# Reading an antibody interface on an Arcobacteraceae phage protein, one mutation at a time

The target is a phage protein from Arcobacteraceae, and the sequence here may be only one domain of it. The binder is an antibody Fv, a heavy-chain variable domain paired with a light-chain one. Structures and binding effects alike are computed, by scoring interfaces that a model generated, and nothing here has been measured in a lab.

Target sequence: MKKLFLIDIPNKTRERQIDSIKNDIRKYIKREKSKKLPIGFNSWFFDCKFGQTKEDAKDINFADVMKNVDLAQSENHPSFYLEIVAKAIFREKKLSNDANDDEILED

Starting antibody, both chains: VH: QVQLVQSGAEVKKPGASVKVSCKASGYSLTNSAINWVRQAPGQGLEWMGWIFANLRNTNYAQKVQGRVTMTADTSTSTAYMDLRSLRSDDTAVYYCARLEYYRESDKYHIKDVWGQGTTVTVSS VL: DIVMTQTPLSLSVTPGQPASISCKSSQSLVDSNGDTALYWYLQKPGQPPQLLIYELSNRFSGVPDRFSGSGSGTDFTLKISRVEAEDVGIYYCMQLKNMLMTFGQGTKVEIK

The predicted pose of the binder on its target:
């Protein structure tokens, strides 16, 4: 996902748009997690960038994606850019240290 | 273009340590795995290990386990390989490499990028 | 540990003729899905290695179709249908089960 999300100015519309955007992000992550991993790899890692524009986007942790979306809402930004790229990795102990991948789907 | 640029050649004595750097140009290493591979003169390629900087996740080859530390500085997009207790058979060209599978536009992509190599000479 | 064994270790080829390089693994490189963790690299003189073939038979971007990979779970072959001067170098097979890279010894290809 490499997308500029537009957010309207009216508060009611903004809240519904933010909820819709969050749902789109959750659906994307769930679908990507279901994709077949290349041989030699055992986990998907989500490489994320966030900013007001693509040019301003900076690396963020996957766990902070929804926090940054809420921040764009609370600061009345008219838009934000979000980049989420699934990268195949190998984790020696996937379940013990991988709470980050599950948090964004819980909401 | 995406490049991996390594530090210059080093001459060391047995028992010393060496730290080779690998700087990404044109992208961030924060969320990438970096492999280290060495090649002794006239010999084949030998994998040393990899690091995933963001998770501080590492995996080392058994031959160098206990003598190697791989680190990364995400603010400078630079990976490091520190090899301690050097021996003459550690004389080699040391490469950093990125072999990465990722998904973009609902498709699978593979990227394979190697640094230019760093010659490390260990001699008395 | 997986051992990768290449044959021959050296190969001298007349330009325009085919070449074939064998690689054997000490263990099956096939996963539960039928995918094979075998890769071929070319190291040209004075250069770092470059990827030719990934996952048994897939050509990497920009690799000419004269290069082809094939094989079974432990026996693999790289074929060059017509060797050109730019194909000179050392060819390595590599396995990537669990991100544990193991290279073969290399096969040096020269032009007669």
């Amino acid at each position: 996902m490499k997308k500029l999300f537009l957010i309207d100015i009216p508060n009611k519309t903004r809240e519904r748009q933010i909820d819709s955007i969050k749902n789109d992000i959750r659906k994307y992550i769930k679908r990507e997690k279901s994709k077949k991993l290349p041989i030699g790899f055992n986990s998907w890692f989500f490489d994320c960038k966030f900013g007001q524009t693509k040019e301003d986007a900076k690396d963020i942790n996957f766990a902070d994606v929804m926090k940054n979306v809420d921040l764009a809402q609370s600061e009345n930004h008219p838009s934000f850019y979000l980049e989420i790229v699934a990268k195949a990795i190998f984790r020696e102990k996937k379940l013990s240290n991988d709470a980050n991948d599950d948090e964004i789907l819980e909401d | 273009q995406v490049q991996l640029v390594q530090s210059g050649a080093e001459v060391k004595k047995p028992g010393a340590s060496v730290k080779v750097s690998c700087k990404a140009s044109g992208y961030s290493l924060t969320n990438s795995a970096i492999n280290w591979v060495r090649q002794a003169p006239g010999q084949g390629l030998e994998w040393m290990g990899w690091i995933f900087a963001n998770l501080r996740n590492t995996n080392y080859a058994q031959k160098v386990q206990g003598r190697v530390t791989m680190t990364a500085d995400t603010s400078t997009s630079t990976a490091y390989m520190d090899l301690r207790s050097l021996r003459s058979d550690d004389t080699a060209v040391y490469y950093c490499a990125r072999l990465e599978y990722y998904r973009e536009s609902d498709k699978y992509h593979i990227k394979d990028v190697w640094g230019q190599g760093t010659t490390v000479t260990v001699s008395s | 540990d997986i051992v990768m064994t290449q044959t021959p270790l050296s190969l001298s080829v007349t330009p325009g003729q085919p070449a074939s390089i064998s690689c054997k693994s000490s263990q099956s490189l096939v996963d539960s899905n039928g995918d094979t963790a075998l890769y071929w690299y070319l190291q040209k003189p004075g250069q770092p290695p470059q990827l030719l073939i990934y996952e048994l038979s897939n050509r990497f971007s920009g690799v000419p179709d004269r290069f082809s990979g094939s094989g079974s779970g432990t026996d693999f072959t790289l074929k060059i249908s017509r060797v050109e001067a730019e194909d000179v170098g050392i060819y390595y097979c590599m396995q990537l089960k669990n991100m544990l890279m193991t290279f073969g010894q290399g096969t040096k290809v020269e032009i007669k």

Residues are numbered sequentially along each chain as shown, not by an antibody numbering scheme.

## The site and the starting interface

The target site combines greasy and charged surface. Strand residues W44, F45 and V85 to I89 form much of it, flanked by a loop running from K35 to F41 and another from F90 to E92. Lysines K35, K36 and K87 and arginine R91 supply positive charge, while E32, D47 and E92 supply negative charge.

In the starting model, the third heavy-chain loop (CDR-H3) covers the middle. Heavy-chain E100 pairs with target K87, Y101 lies against P38 and F41, Y102 covers V85 and K87, R103 pairs with E32, and Y108 sits by W44. The second heavy-chain loop (CDR-H2) reaches F45, I89, F90 and R91. The light chain covers the K36 to F41 side and also reaches F90.

Each trial below changes one residue in the incumbent, meaning the best design so far.

## Trial 1: heavy-chain N to F at position 54

N to F at position 54 seems to leave predicted affinity intact, so the incumbent stays as it is. This CDR-H2 residue lies against target F45 as asparagine, and it still does as phenylalanine. Nearby, heavy-chain F52 picks up a contact with F90. An aromatic ring is a natural neighbour for F45, but the asparagine already occupies that spot, and the extra greasy surface probably adds little.

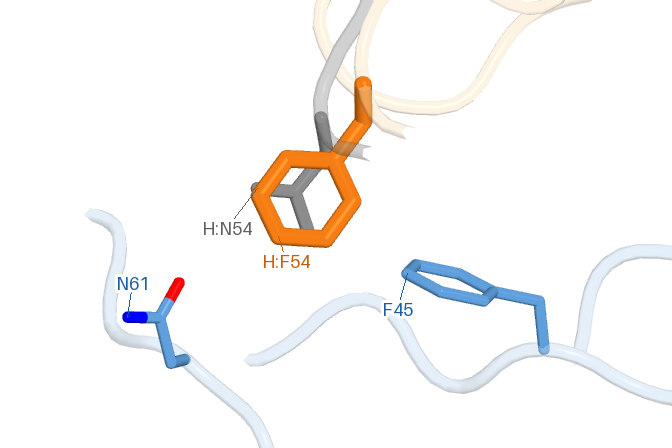
Heavy-chain N to F at position 54, with the old side chain in gray, the new one in orange and target residues F45 and N61 in blue. In every panel, a dashed line is a polar contact in that particular model; the description keeps to bonds found in a majority of the models.

## Trial 2: heavy-chain Y to T at position 102

Predicted affinity class for Y to T at position 102: badly compromised. The mutation is dropped. In the incumbent, this CDR-H3 tyrosine spreads over target V85 and the side chain of K87. With threonine there, the model no longer settles on a trustworthy placement of the antibody, so no new contacts can be read. The likely reason is size: threonine is much smaller and has no ring to cover those two residues.

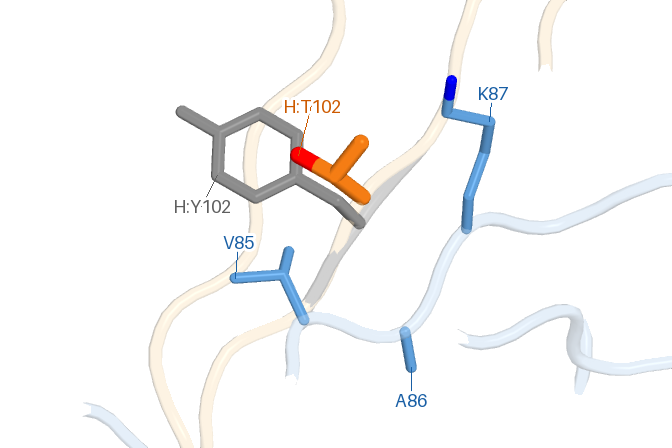
Heavy-chain Y to T at position 102, shown with target residues V85, A86 and K87.

## Trial 3: heavy-chain Y to F at position 102

Y to F at position 102 is expected to leave binding as is, and the incumbent keeps its tyrosine. Phenylalanine retains the aromatic ring and loses only the hydroxyl. The modelled contacts are the same as before, with V85 and K87 both covered. Beside the threonine result, this suggests that the ring matters here and the hydroxyl does not.

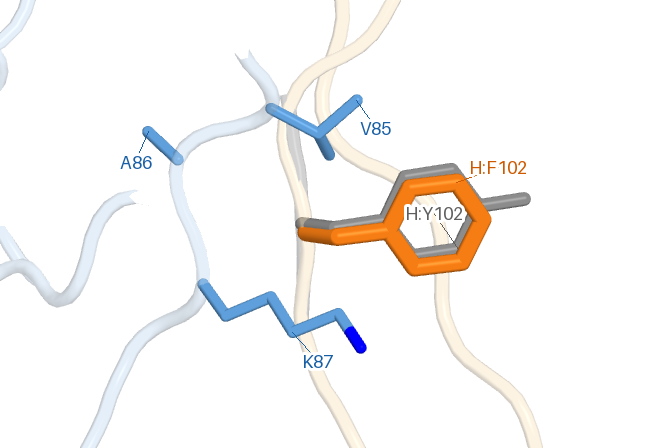
Heavy-chain Y to F at position 102, shown with target residues V85, A86 and K87.

## Trial 4: heavy-chain N to E at position 57

Grafting N to E at position 57 onto the incumbent improves its predicted grip on the target, and the gain is a plain one. The mutation is carried forward. The asparagine, in CDR-H2, hydrogen-bonds through its side chain to the backbone of target F90. The glutamate gives that up and instead forms a salt bridge with R91, while also lying against it. Heavy-chain W50 loses its contact with F90 along the way. The probable benefit is charge: an acid now faces an arginine that had no opposite charge from the antibody.

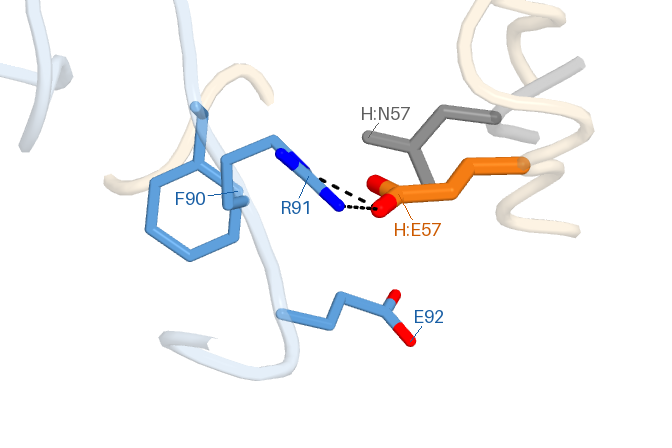
Heavy-chain N to E at position 57, shown with target residues F90, R91 and E92.

## Trial 5: heavy-chain L to F at position 55

Against the target, the L to F variant at position 55 is predicted to perform on par with the incumbent, which therefore stands. The leucine, also in CDR-H2, rests against R91. Phenylalanine keeps that contact and extends to F45 and I89. More greasy contact might be expected to help, yet the prediction shows no gain, and the contacts don't explain why.

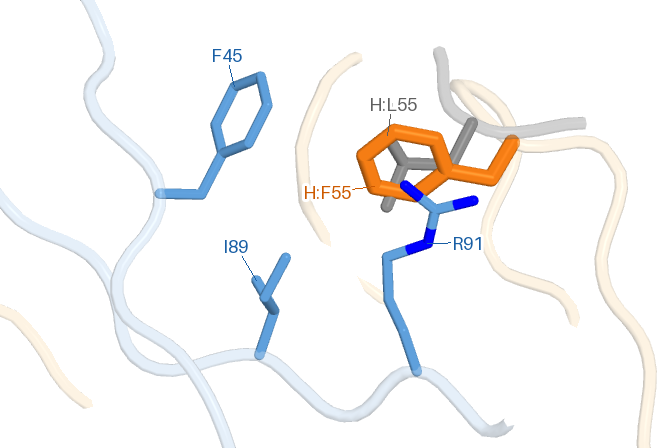
Heavy-chain L to F at position 55, shown with target residues F45, I89 and R91.

## Trial 6: heavy-chain E to W at position 100

E to W at position 100 weakens predicted binding to the target, and by a large margin. The glutamate stays. In the incumbent, this CDR-H3 residue forms a salt bridge with target K87 and lies along its side chain. Tryptophan offers a broad aromatic surface but no negative charge, and the model finds no dependable pose for the variant. Losing the acid opposite K87 is the simplest explanation, though the bulk of tryptophan could also contribute.

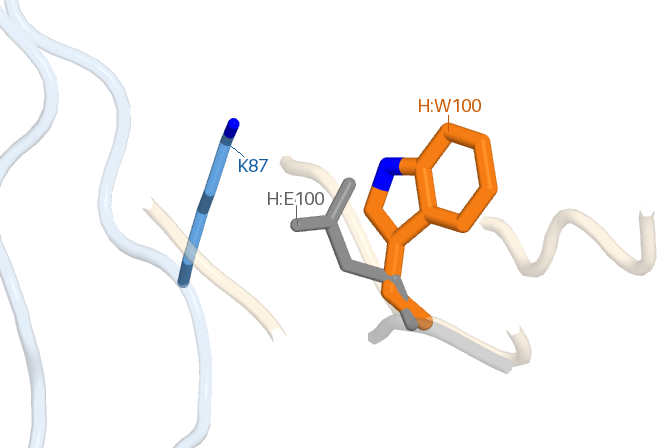
Heavy-chain E to W at position 100, with the variant laid onto the earlier design's pose beside target residue K87.

## Trial 7: light-chain M to G at position 99

M to G at position 99 seems to enhance affinity in the prediction, by a plain margin, and it joins the incumbent. The methionine, in the third light-chain loop (CDR-L3), lies against target F41 and F90. Glycine has no side chain and only grazes G40 and F90. Light-chain N98 also loses its contact with F90, while heavy-chain Y108 gains one with P38. On paper the design gives up more contact than it gains, so the contact list doesn't account for the improvement. Relief of crowding is possible, but the model doesn't show it directly.

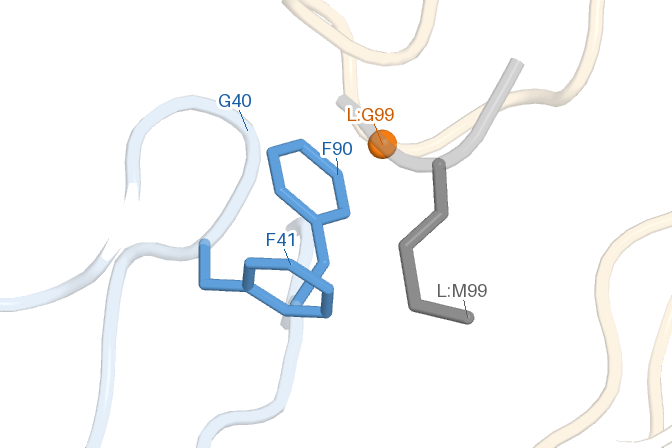
Light-chain M to G at position 99, shown with target residues G40, F41 and F90.

## Trial 8: heavy-chain R to P at position 103

Predicted affinity class for R to P at position 103: severely compromised. The arginine remains. It is one of the busiest residues in CDR-H3, forming a salt bridge with target E32, lying against E32, K35 and W44, and sharing a backbone-to-backbone hydrogen bond with A86. It does this despite the like charges of R31 and K35 nearby. With proline, the model can't place the antibody reliably. Proline has no positive charge for E32 and no backbone N-H to donate, so either loss could be to blame, and this variant can't separate them.

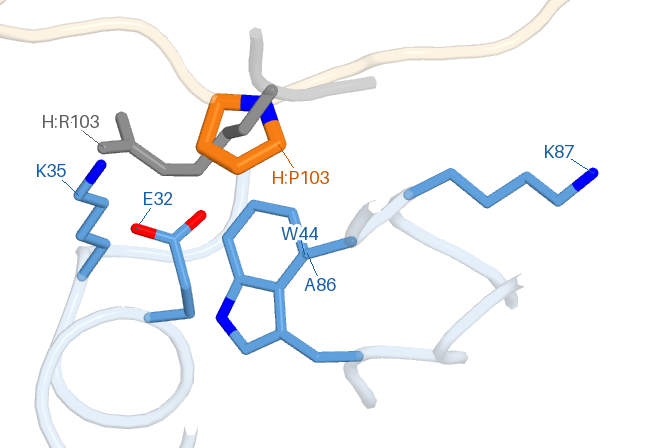
Heavy-chain R to P at position 103, shown with target residues E32, K35, W44, A86 and K87.

## Trial 9: light-chain K to D at position 97

K to D at position 97 is expected to leave binding as it is, and the incumbent is unchanged. The lysine, in CDR-L3, merely brushes target G40, and the aspartate makes no steady contact at all. Elsewhere the changes go both ways: heavy-chain S28 gains a hydrogen bond to D59 and light-chain N98 regains F90, while heavy-chain Y108 loses P38. Reversing the charge probably matters little because this side chain hardly takes part in the interface.

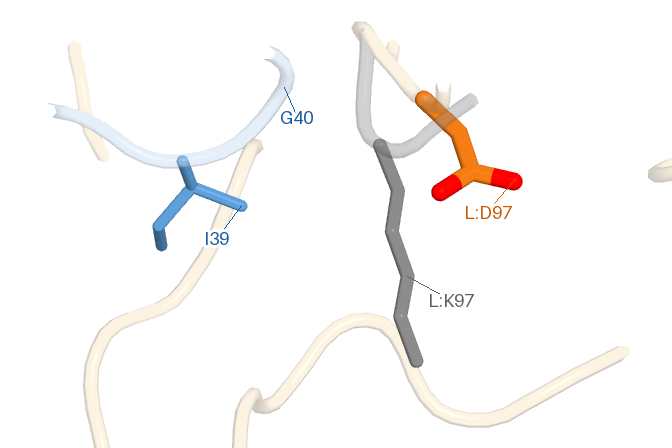
Light-chain K to D at position 97, shown with target residues I39 and G40.

## Trial 10: heavy-chain Y to D at position 108

Grafting Y to D at position 108 onto the incumbent greatly loosens its predicted grip on the target, so the tyrosine is kept. That CDR-H3 tyrosine hydrogen-bonds through its side chain to the backbone of K36 and lies against P38 and W44. With aspartate, no reliable pose emerges. Lysines K35 and K36 are close by, but a small charged side chain can't replace an aromatic ring against proline and tryptophan, which is the likely problem.

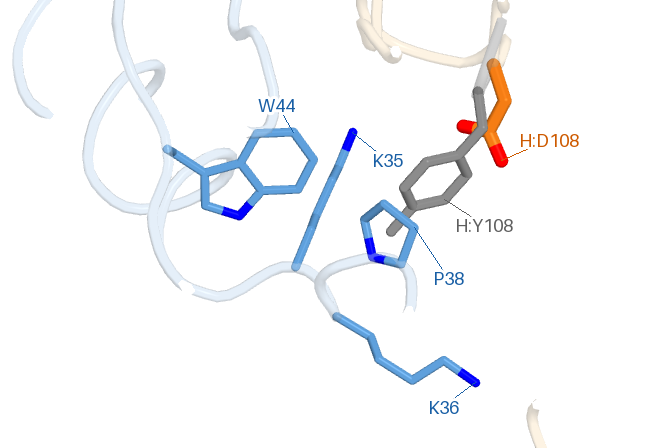
Heavy-chain Y to D at position 108, shown with target residues K35, K36, P38 and W44.

## Trial 11: heavy-chain E to G at position 100

Against the target, the E to G variant at position 100 is predicted to perform far worse than the incumbent, which keeps its glutamate. Glycine removes the whole side chain, and with it both the salt bridge to K87 and the contact along that lysine. Again the model has no pose worth trusting. Tryptophan and glycine differ greatly in size but both lack the acid, which supports the idea that the negative charge is what counts here.

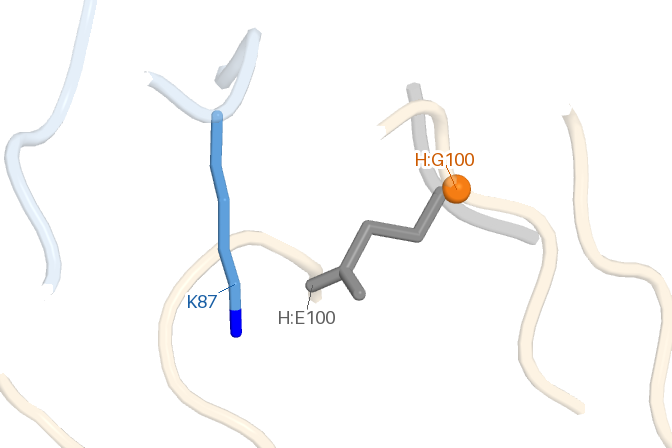
Heavy-chain E to G at position 100, with the variant laid onto the earlier design's pose beside target residue K87.

## Trial 12: heavy-chain Y to W at position 108

Y to W at position 108 strengthens predicted binding to the target, a plain improvement, and becomes part of the incumbent. The tryptophan keeps the side-chain hydrogen bond to the backbone of K36 and the contacts with P38 and W44, then adds L37, K87 and A88. Heavy-chain R103 also gains contact with A86, while Y102 loses K87. The larger aromatic surface, with its polar N-H retained, probably suits this mostly greasy patch better than tyrosine does.

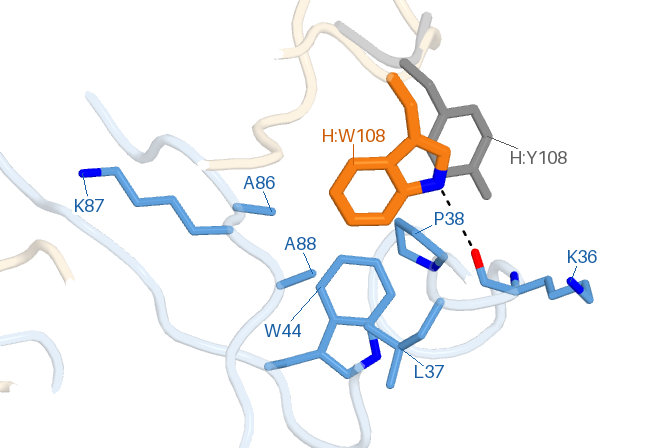
Heavy-chain Y to W at position 108, shown with target residues K36, L37, P38, W44, A86, K87 and A88.

## Trial 13: heavy-chain Y to A at position 101

Y to A at position 101 seems to diminish predicted affinity sharply, and the incumbent retains its tyrosine. This CDR-H3 side chain lies against P38 and F41, while its backbone hydrogen-bonds to the backbone of A88. Alanine keeps the backbone bond and some contact with F41 but loses P38. The backbone bond alone is evidently not enough in the model, and the missing aromatic surface is the likely cost.

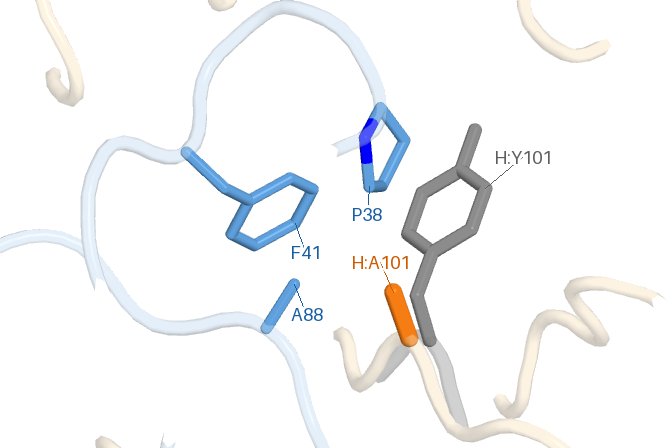
Heavy-chain Y to A at position 101, shown with target residues P38, F41 and A88.

## Trial 14: heavy-chain Y to E at position 101

Predicted affinity class for Y to E at position 101: heavily compromised, so the tyrosine stays once more. Glutamate still reaches P38 and F41, and the backbone bond to A88 survives. Nearby, heavy-chain W108 loses its hydrogen bond to K36 and its contact with K87, while Y102 regains K87. A charged, non-aromatic side chain is probably a poor partner for proline and phenylalanine, even when it touches the same residues.

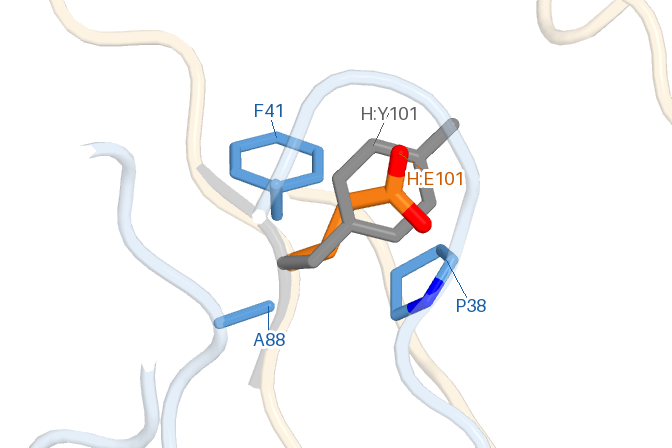
Heavy-chain Y to E at position 101, shown with target residues P38, F41 and A88.

## Trial 15: light-chain N to K at position 98

N to K at position 98 is expected to leave binding unchanged, and the incumbent stands. Both the asparagine and the lysine only skim target F90. Heavy-chain N59 loses a hydrogen bond to E92, with no visible penalty in the prediction. The side chain's slight role at the interface probably explains why the swap is tolerated.

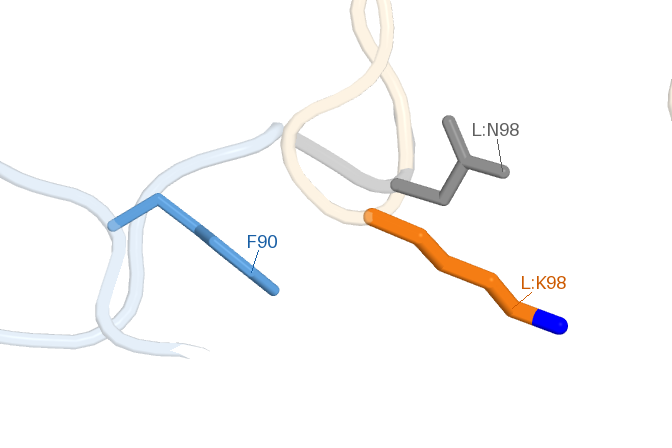
Light-chain N to K at position 98, shown with target residue F90.

## The best design

The overall best carries three mutations: heavy-chain N to E at position 57, heavy-chain Y to W at position 108 and light-chain M to G at position 99. It is predicted to bind far better than the starting antibody, with a confidently modelled interface.

Best design, both chains: VH: QVQLVQSGAEVKKPGASVKVSCKASGYSLTNSAINWVRQAPGQGLEWMGWIFANLRETNYAQKVQGRVTMTADTSTSTAYMDLRSLRSDDTAVYYCARLEYYRESDKWHIKDVWGQGTTVTVSS VL: DIVMTQTPLSLSVTPGQPASISCKSSQSLVDSNGDTALYWYLQKPGQPPQLLIYELSNRFSGVPDRFSGSGSGTDFTLKISRVEAEDVGIYYCMQLKNGLMTFGQGTKVEIK

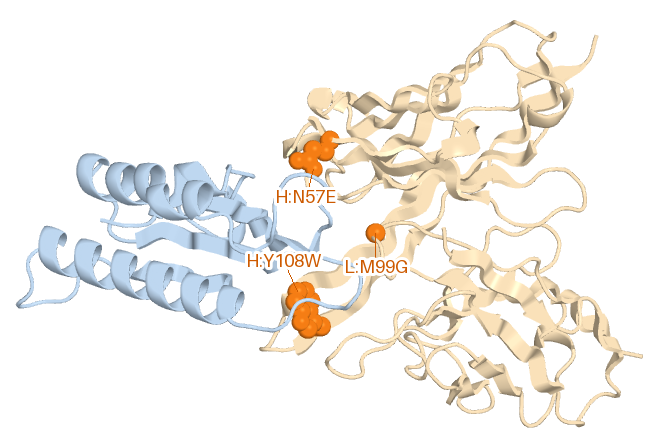
The whole final complex, with the target in pale blue, the binder in pale orange and the side chains that differ from the start as orange spheres.

## What this target wants from a binder

The predictions favor a heavy-chain CDR-H3 that matches the site's mix of greasy and charged surface. Position 108 wants a large aromatic near P38 and W44: tryptophan ranks above tyrosine, and aspartate fails badly. Position 101 wants its tyrosine against P38 and F41, since neither alanine nor glutamate substitutes. Position 102 needs an aromatic ring over V85, and tyrosine and phenylalanine serve equally well.

Charge matters at specific points. Position 100 favors glutamate opposite K87, and position 57 favors glutamate over asparagine, facing R91. Position 103 is best left as arginine near E32, though only proline was tried, so the roles of side chain and backbone remain unresolved.

Other positions are more forgiving. Larger aromatics at heavy-chain 54 and 55 bring no predicted gain, and light-chain 97 and 98 tolerate a change of charge. Glycine at light-chain 99 is favored over methionine, for reasons the contacts leave open.

The things to avoid are small or charged residues at the aromatic positions of CDR-H3, loss of the acid facing K87, and proline at position 103. It is also unwise to judge a mutation by contact count alone: some added contacts here bring no predicted benefit, and one predicted gain comes with fewer.